A lysine, set in a loop between a phenylalanine and a proline, stood at the centre of the site, placing a positive charge among largely nonpolar neighbours. The target was a bacterial protein containing the C-terminal domain of the ATP-dependent RNA helicase HrpB, and the binder was an antibody Fv. All structures were modelled, and every verdict on binding was a prediction from the modelled interface, not a measurement.

Target sequence: MCEVLWGMLSYGQQQEVRSIAPSHITVPAGSEIRLEYRLGTEAPVLRVRLQECFGLADTPAVDRGRRPVLMELLSPGFKPVQLTSDLRSFWSGTYFEVRKELRRRYPKHSWPENPLEAEAVRGVQKRR

Starting Fv: VH: QVQLQESGPGLVAPSQSLSITCTVSGFSLTDYDVNWVRQPPGKGLEWLGMIDGEEEIYYNSALKSRLSISKDNSKSQVFLKMNSLHTDDTARYYCARLFTQNKAYWGQGTTLTVSS VL: DIVLTQSPASLSASVGETVTITCRASGNILIFFAWYQQKQGKSPQLLVYYAKYLADGVPSRFSGSGSGTQYSLKINSLQPEDFGSYYCQHDYFDSVTFGGGTKLEIK

Backbone model:
């Protein structure tokens, strides 16, 4: 049903829908992550591991960039460690408190002091 | 459909060990943490511990010396072992996905009675 | 280690009343905060997550609020199905904590 309705839209109409309510967001590590649209939240939820977001300065947004997603940031083991819709503020502050705990529990993973200049990865630290 | 189901021995004597299995379906154990929670009759909920998607294990500090949590990802099973049982360990034992999301998933629980 | 102090421990109210249950934390940074309802003989059911968002299927007469160390669950216009036990819960990194519970009984 949805595929038939989608196919009835022009290319321009399809692009307009994608700019307002995308189904997925690609993060710096290359993962395409499904957005969770909930009636009880102002914005969709992006559930993603923190190390997959290194290099991402600002919170991804929907509705043509007007609505930042709610980021549920996860440990390498997919345990929630932070909730934010202001990723820039997170990197400059709370990240360092979270980093202390992540380094202790996941010492083989990279937890850079400068996450904006770091390579995003899905797993343990790559050799450089 | 996400489901969790506990199975355990029901009745165990004091000083012996408990082994409970949580069988999950509808999700991969590599993608979510699974928690153990107990509830003594007529009392509140007490968190026992959890195991995450990369097999890091976290325990309630008051019970840590008696607890062991492990899992088998290929069988979709999580295991709880508790040693040196006391009558105070009598409770309903649950496995659950507890971290805050729009849904939480609990098993039905299995009752353990510790009695001679 | 965060301790959750939930109050009151029990509460009697009539259908149609509005009640508030509170949960006080011993420390800050509690955005992973949830409320559960448990009916006798059943597993707990999620009501509120991230302190303020309603779980799927939860009626709008429920609302969660709070920040820092103080959190509340409000139930407007109580219905017969709302009687039971309520628990607050906090998840922080390497531990999960539950409040002591509130038994909500019909007056």
């Amino acid at each position: 049903m949805c595929e038939v309705l989608w196919g009835m839209l022009s290319y321009g109409q399809q692009q307009e829908v994608r700019s307002i309510a995308p189904s997925h967001i690609t993060v710096p590590a290359g993962s395409e992550i499904r957005l969770e649209y909930r009636l009880g939240t102002e914005a969709p939820v992006l559930r993603v591991r923190l190390q997959e977001c290194f290099g991402l300065a600002d919170t991804p947004a929907v509705d043509r960039g007007r609505r930042p997603v709610l980021m549920e940031l996860l440990s390498p083991g997919f345990k929630p460690v932070q909730l934010t819709s202001d990723l820039r503020s997170f990197w400059s502050g709370t990240y360092f408190e979270v980093r202390k705990e992540l380094r202790r529990r996941y010492p083989k993973h990279s937890w850079p002091e400068n996450p904006l200049e770091a390579e995003a990865v899905r797993g343990v630290q790559k050799r450089r | 459909q996400v489901q969790l189901q506990e199975s355990g021995p029901g009745l165990v004597a004091p000083s012996q060990s408990l082994s409970i299995t949580c069988t999950v379906s509808g999700f991969s154990l590599t993608d979510y943490d699974v928690n153990w929670v107990r509830q003594p009759p007529g009392k509140g909920l007490e968190w026992l511990g959890m195991i995450d998607g990369e097999e890091e294990i976290y325990y309630n500090s008051a019970l840590k010396s008696r607890l062991s949590i492990s899992k088998d990802n290929s069988k979709s099973q999580v295991f709880l072992k508790m040693n040196s049982l006391h009558t105070d360990d009598t409770a309903r034992y649950y496995c659950a996905r507890l971290f805050t999301q729009n849904k939480a998933y609990w098993g039905q629980g299995t009752t353990l009675t510790v009695s001679s | 280690d965060i301790v959750l102090t939930q109050s009151p421990a029990s509460l009697s109210a009539s259908v149609g009343e509005t009640v508030t249950i509170t949960c006080r934390a011993s420390g800050n940074i509690l955005i992973f905060f949830a409320w559960y309802q448990q009916k006798q003989g059943k597993s707990p059911q999620l009501l509120v997550y991230y302190a303020k968002y309603l779980a799927d299927g939860v009626p709008s007469r429920f609302s969660g609020s709070g920040s820092g160390t103080q959190y509340s669950l409000k139930i407007n216009s109580l219905q017969p199905e709302d009687f039971g036990s309520y628990y607050c819960q906090h998840d922080y990194f390497d531990s999960v904590t539950f409040g002591g519970g509130t038994k909500l009984e019909i007056k």

Numbering is sequential along each chain, and antibody residues are marked VH or VL. In the starting model, CDR-H2 lay against target P76, G77, R105 and Y106, while VL D91 formed a salt bridge with the central lysine, target K79. VL F93 rested on target V81, E101 and L102, and CDR-L2 reached target T41, L70, E72 and L83. Each mutant was compared with its parent, the best design up to that point.

## Mutant 1: VH 33 and 56

D to A at position 33 of VH, together with E to L at position 56, was predicted to leave binding about the same. VH D33, in CDR-H1, had only grazed target F78, K79 and P80, and the alanine only grazed G77. In CDR-H2, leucine kept the glutamate's contact with target Y106 and added R105, while VL F93 also reached R105. The extra packing brought no net benefit, and the parent was retained.

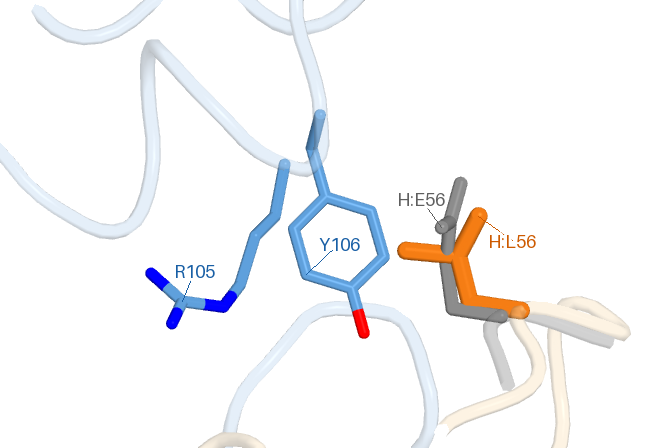
E to L at VH position 56 beside target R105 and Y106, with the old side chain in gray, the new one in orange and target residues in blue. Each close-up shows one of several predicted models, with close polar atoms joined by dashes; the text goes by what most predictions agree on, which may be fewer bonds.

## Mutant 2: VH 56 and 58

Two CDR-H2 mutations, E to V at position 56 and Y to E at position 58 of VH, were predicted to improve binding. Valine packed against target R105 as well as Y106. VH Y58 had leaned on R105 and hydrogen-bonded to Y106, whereas the glutamate formed a salt bridge with R105. VH D33 also paired with target K79, and VH D52 and E54 settled against Y106, although the backbone hydrogen bond from VH D31 to target R47 was lost.

An acid facing arginine and a compact nonpolar group beside tyrosine both made chemical sense, but their contributions could not be separated. This mutant became the parent.

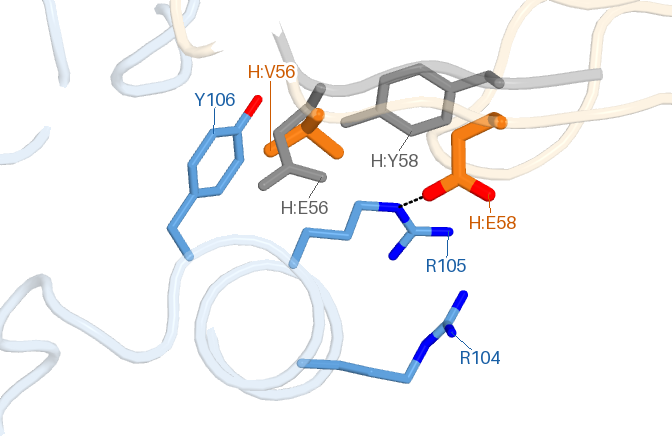
Y to E at VH position 58 and E to V at VH position 56, with target R104, R105 and Y106.

## Mutant 3: VL 50 and 93

Combining Y to K at position 50 of VL with F to D at position 93 was predicted to impair binding. VL Y50, in CDR-L2, had hydrogen-bonded to target E72 and packed against E72 and L83. Lysine kept only L83, forming no salt bridge despite its complementary charge. In CDR-L3, VL F93 had covered target V81, E101, L102 and R105, and aspartate gave up that packing while placing a negative charge near E101. Lost nonpolar contact and repulsion were plausible causes, though the lysine may have contributed. Neither mutation was kept.

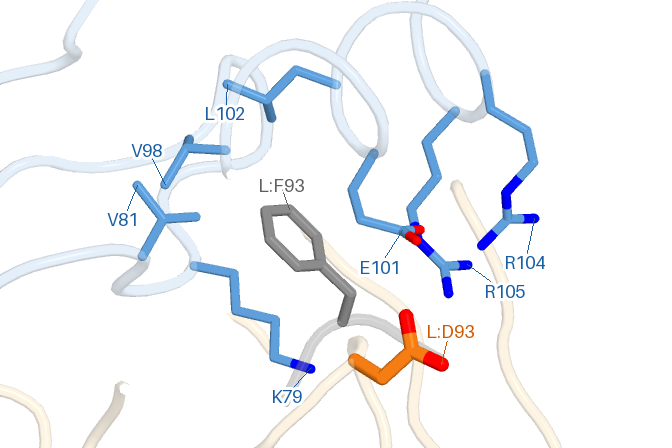
F to D at VL position 93, with target residues including V81, E101, L102 and R105.

## Mutant 4: VH 30 and VL 91

Little change in binding was predicted for T to E at position 30 of VH with D to Q at position 91 of VL. Both residues at VH position 30 merely brushed target F78. In CDR-L3, glutamine gave up the aspartate's salt bridge with target K79 and only skimmed K79 and P80. That bridge therefore seemed dispensable, perhaps because VH D33 offered the lysine another partner. The parent stayed in place.

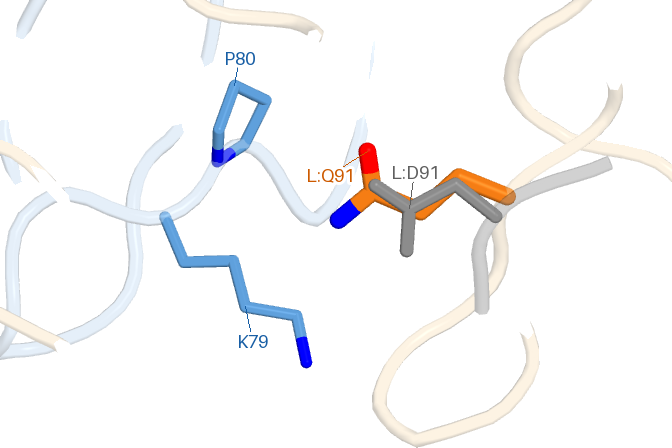
D to Q at VL position 91, with target K79 and P80.

## Mutant 5: VL 93

On its own, F to Y at position 93 of VL was predicted to make little difference to binding. Tyrosine met the same target residues as phenylalanine, V81, E101, L102 and R105, and its hydroxyl added no hydrogen bond. Elsewhere, VH D52 ceased to pack against target Y106. Either aromatic ring appeared to suit this patch, and phenylalanine was retained.

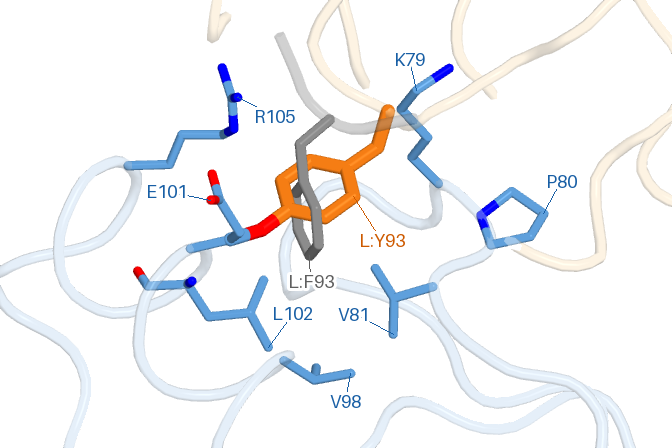
F to Y at VL position 93, with target residues including V81, E101, L102 and R105.

## Mutant 6: VH 30 and VL 50

With T to W at position 30 of VH and Y to I at position 50 of VL, predicted binding was essentially unchanged. Even tryptophan made only glancing contact with target F78. Isoleucine held on to target L83 but lost the tyrosine's hydrogen bond and packing with E72.

Other contacts shifted in both directions: VH D31 regained its backbone hydrogen bond to target R47 and VH Q101 reached L83, while VH D52 and E54 withdrew from Y106. The bond to E72 was evidently not essential in this setting, possibly because gains elsewhere offset its loss. The mutations were not carried forward.

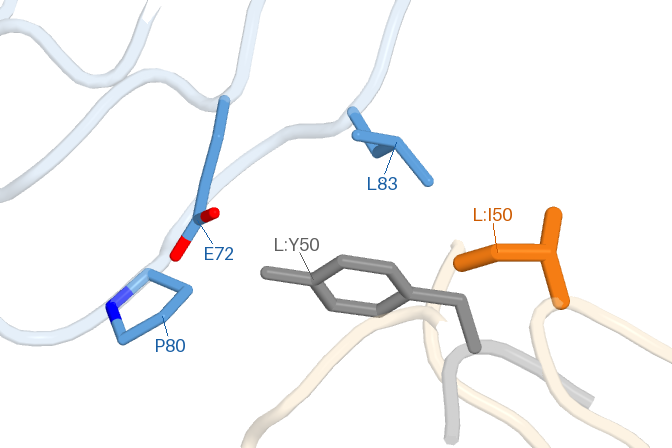
Y to I at VL position 50, with target E72, P80 and L83.

## Mutant 7: VH 53 and VL 32

G to N at position 53 of VH, paired with F to D at position 32 of VL, was predicted to impair binding. The backbone of VH G53 had hydrogen-bonded to that of target G77. Asparagine instead bonded to the P76 backbone and packed on G77 and F78, and neighbouring VH E54 lost contact with G77 and Y106. In CDR-L1, VL F32 had lain against target P80, V81 and Q82, where aspartate made no lasting contact.

Either a side chain intruding on a close backbone pairing or a charge replacing a nonpolar ring could have explained the decline. The parent was kept.

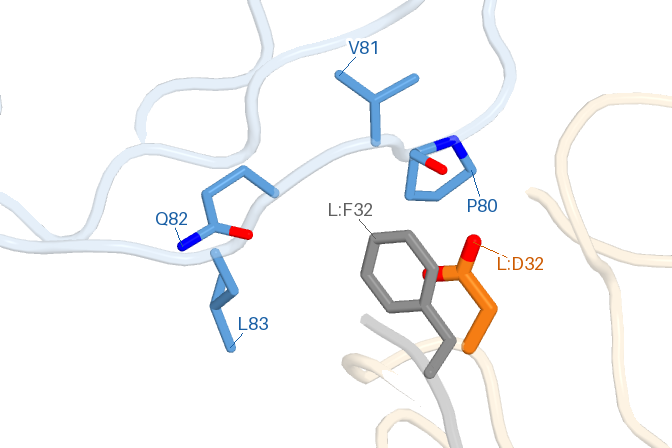
F to D at VL position 32, with target P80, V81, Q82 and L83.

## Mutant 8: VH 56 and VL 50

The mutant carrying V to T at position 56 of VH and Y to H at position 50 of VL was predicted to bind less well. Threonine, similar in shape to valine but more polar, loosened the packing on target R105 and Y106. Histidine retained target L83 but not E72, and VH D33 lost its salt bridge with K79.

Isoleucine had also given up E72 without a net penalty, so that loss alone was an unlikely explanation. Greater polarity at either position may have mattered, and both mutations were dropped.

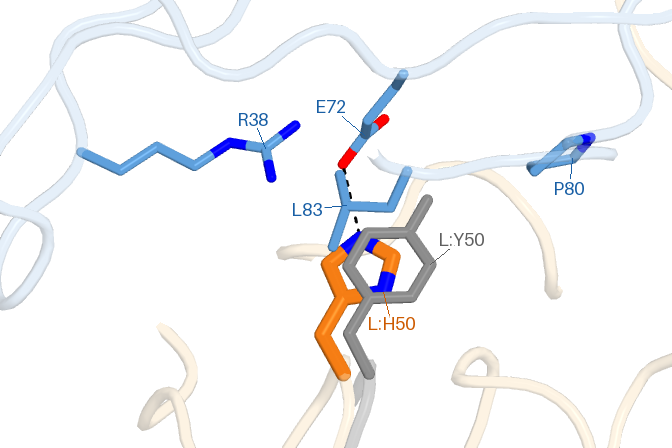
Y to H at VL position 50, with target R38, E72, P80 and L83.

## Mutant 9: VL 91

A single mutation, D to L at position 91 of VL, was predicted to improve binding. Leucine exchanged the salt bridge with target K79 for packing against P80. The lysine still had an acidic partner, now VH D52, while VH D33 went from pairing with it to packing against it. VH Q101 also gained contact with target E72, and VL F32 lost V81.

Glutamine had removed the same charge without a gain, which suggested that the benefit came from a nonpolar side chain meeting the proline ring. This mutant became the parent.

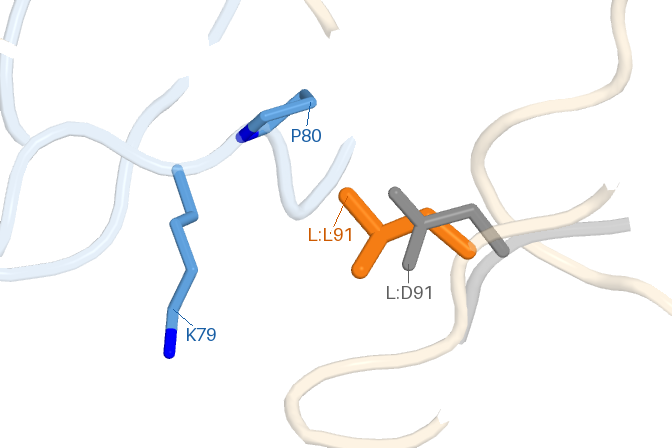
D to L at VL position 91, with target K79 and P80.

## Mutant 10: VH 58 and 101

Together, E to D at position 58 and Q to P at position 101 of VH were predicted to improve binding. In the current parent, VH E58 no longer held a steady contact, but the shorter aspartate formed salt bridges with both target K79 and R105. In CDR-H3, proline gave up the glutamine's hydrogen bonds to target R38 and E72 and kept only the packing on E72. VL F93 gained a backbone hydrogen bond to R105, while VL D94 lost its salt bridge to that arginine and VL F32 left P80.

A well-placed acid between the basic residues was a plausible source of the gain, and proline may have stiffened its loop, but neither was tested alone. Both were carried forward.

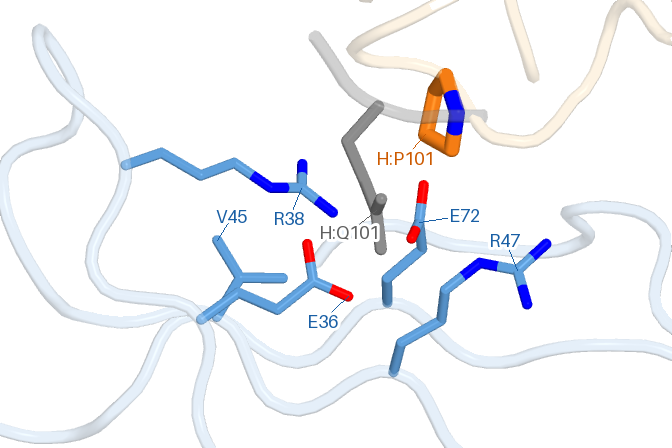
Q to P at VH position 101, with target residues including R38, R47 and E72.

## Mutant 11: VH 31 and VL 32

D to E at position 31 of VH with F to R at position 32 of VL was predicted to impair binding severely. The longer acid in CDR-H1 packed on target F78, which aspartate had only brushed. VL F32 had no steady contact in this parent, and arginine scarcely reached target P80. More tellingly, VH D52 lost its salt bridge with target K79, and VL Y53 lost a hydrogen bond to E42. The damage thus seemed to be indirect, and the parent was retained.

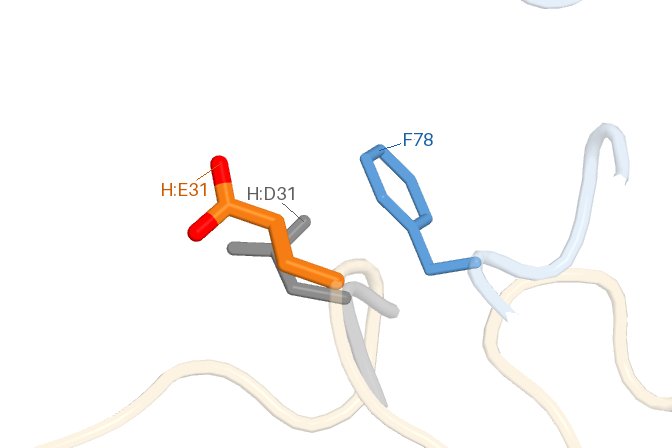
D to E at VH position 31, with target F78.

## Mutant 12: VL 32 and 51

F to R at position 32 of VL, this time with A to G at position 51, was predicted to impair binding sharply. Arginine packed on target P80 and hydrogen-bonded to the V81 backbone, while neither residue at VL position 51 engaged the target. However, VL L91 lost P80, VH D52 lost its salt bridge with K79, and VH G53 lost its backbone bond to G77. The arginine's new contacts appeared to come at the expense of established ones along the central loop, and glycine may have loosened CDR-L2. Neither mutation was adopted.

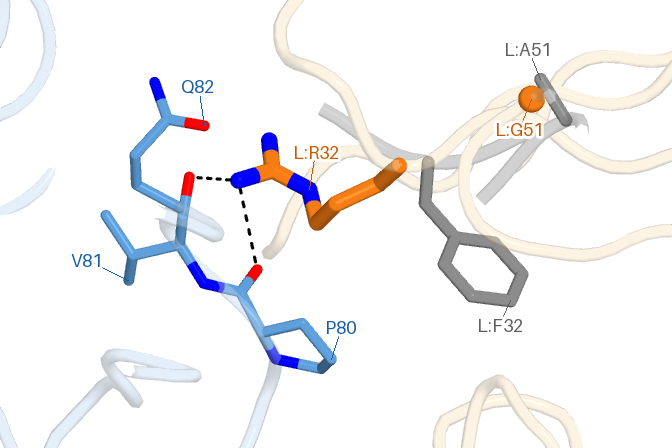
F to R at VL position 32 and A to G at VL position 51, with target P80, V81 and Q82.

## Mutant 13: VL 32

Alone, F to R at position 32 of VL was predicted to impair binding, though less than in either combination. Arginine hardly touched target P80. VH E54 lost its packing on Y106 and VL Y53 its hydrogen bond to E42, while VH P101 gained contact with R47.

The arginine was therefore unfavourable in itself, and the accompanying mutations had apparently deepened the loss. Since aspartate here had also appeared in a poorer mutant, the position may have disfavoured charge of either sign, with phenylalanine supporting nearby loops even without steady target contact. The phenylalanine stayed.

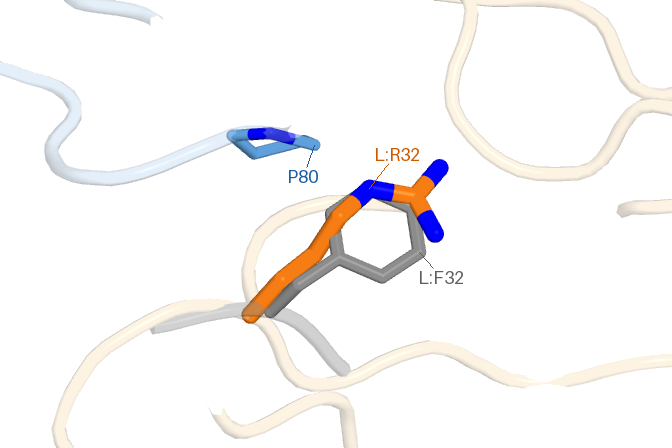
F to R at VL position 32, with target P80.

## Mutant 14: VH 100 and VL 93

Weaker binding was predicted for T to Q at position 100 of VH combined with F to G at position 93 of VL. In CDR-H3, threonine had lightly touched target R47, and glutamine lightly touched E36 and R47. VL F93 had packed across target V81, V98, E101, L102 and R105, with a backbone hydrogen bond to R105. Glycine left only a faint contact with K79, and the return of the salt bridge between VL D94 and target R105 did not compensate. Uncovering the patch was a likely cost, although the glutamine could have shared responsibility. The parent was kept.

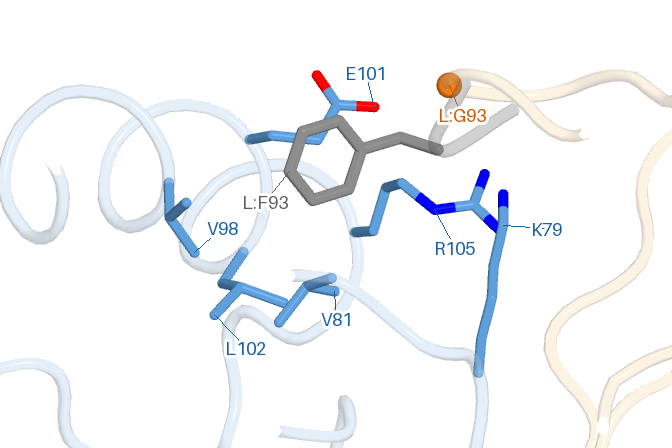
F to G at VL position 93, with target residues including K79, V81, V98, L102 and R105.

## Mutant 15: VH 100

By itself, T to Q at position 100 of VH was predicted to impair binding. Glutamine packed on target R47 more firmly than threonine had, and neighbouring CDR-H3 residues gained contacts with R38, K79 and P80. Meanwhile, VH D33 lost K79 and VL I31 lost P80 and V81. These mixed changes did not clearly explain the result, but it meant that the preceding decline could not be assigned to glycine alone. Threonine was retained.

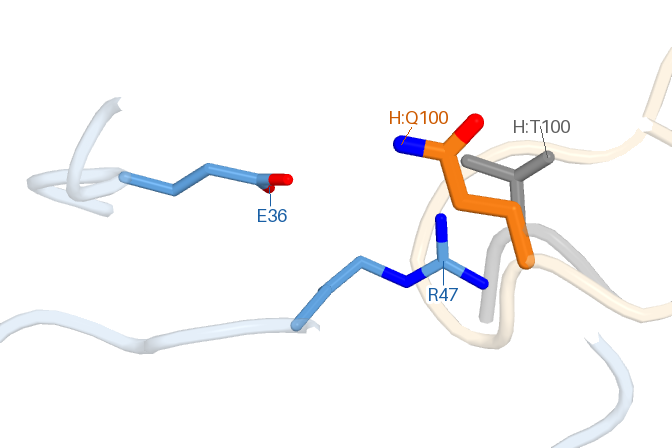
T to Q at VH position 100, with target E36 and R47.

## The best design

Mutant 10 was the best overall, with a confidently modelled interface and predicted binding far better than that of the starting Fv. Its net mutations were E to V at position 56, Y to D at position 58 and Q to P at position 101 of VH, and D to L at position 91 of VL.

Final Fv: VH: QVQLQESGPGLVAPSQSLSITCTVSGFSLTDYDVNWVRQPPGKGLEWLGMIDGEEVIDYNSALKSRLSISKDNSKSQVFLKMNSLHTDDTARYYCARLFTPNKAYWGQGTTLTVSS VL: DIVLTQSPASLSASVGETVTITCRASGNILIFFAWYQQKQGKSPQLLVYYAKYLADGVPSRFSGSGSGTQYSLKINSLQPEDFGSYYCQHLYFDSVTFGGGTKLEIK

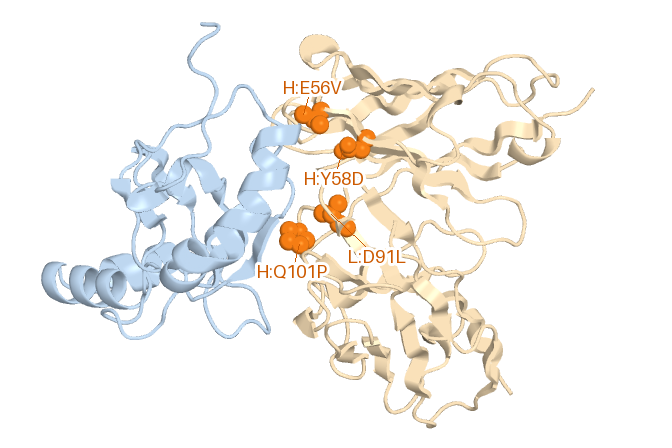
The final complex, with the target in pale blue, the binder in pale orange and side chains that differ from the start as orange spheres.

The predictions favoured a binder that met the target's basic residues with CDR-H2 acids and covered the adjacent nonpolar surface from VL. In the best model, VH D52 paired with target K79, and VH D58 bridged K79 and R105. VH G53 allowed a close backbone pairing with target G77, and nonpolar VH V56 rested on Y106. VL position 91 favoured leucine against target P80, the only gain traced to a single mutation. VL position 93 suited an aromatic ring, phenylalanine or tyrosine, over target V81 and the helix bearing E101, L102 and R105. At the margin, VH P101 and VL Y50 met target E72, although the tyrosine's hydrogen bond appeared replaceable, and VH position 30 seemed indifferent to its side chain.

The clearest mutations to avoid were arginine at VL position 32 and glutamine at VH position 100, each predicted to impair binding alone. Evidence from paired mutations also argued against an acid at VL position 32, an acid or glycine at VL position 93, asparagine at VH position 53, and more polar replacements at VH position 56 or VL position 50. Overall, the predictions favoured preserving the contacts along the target loop from G77 to P80 over adding new ones at their expense.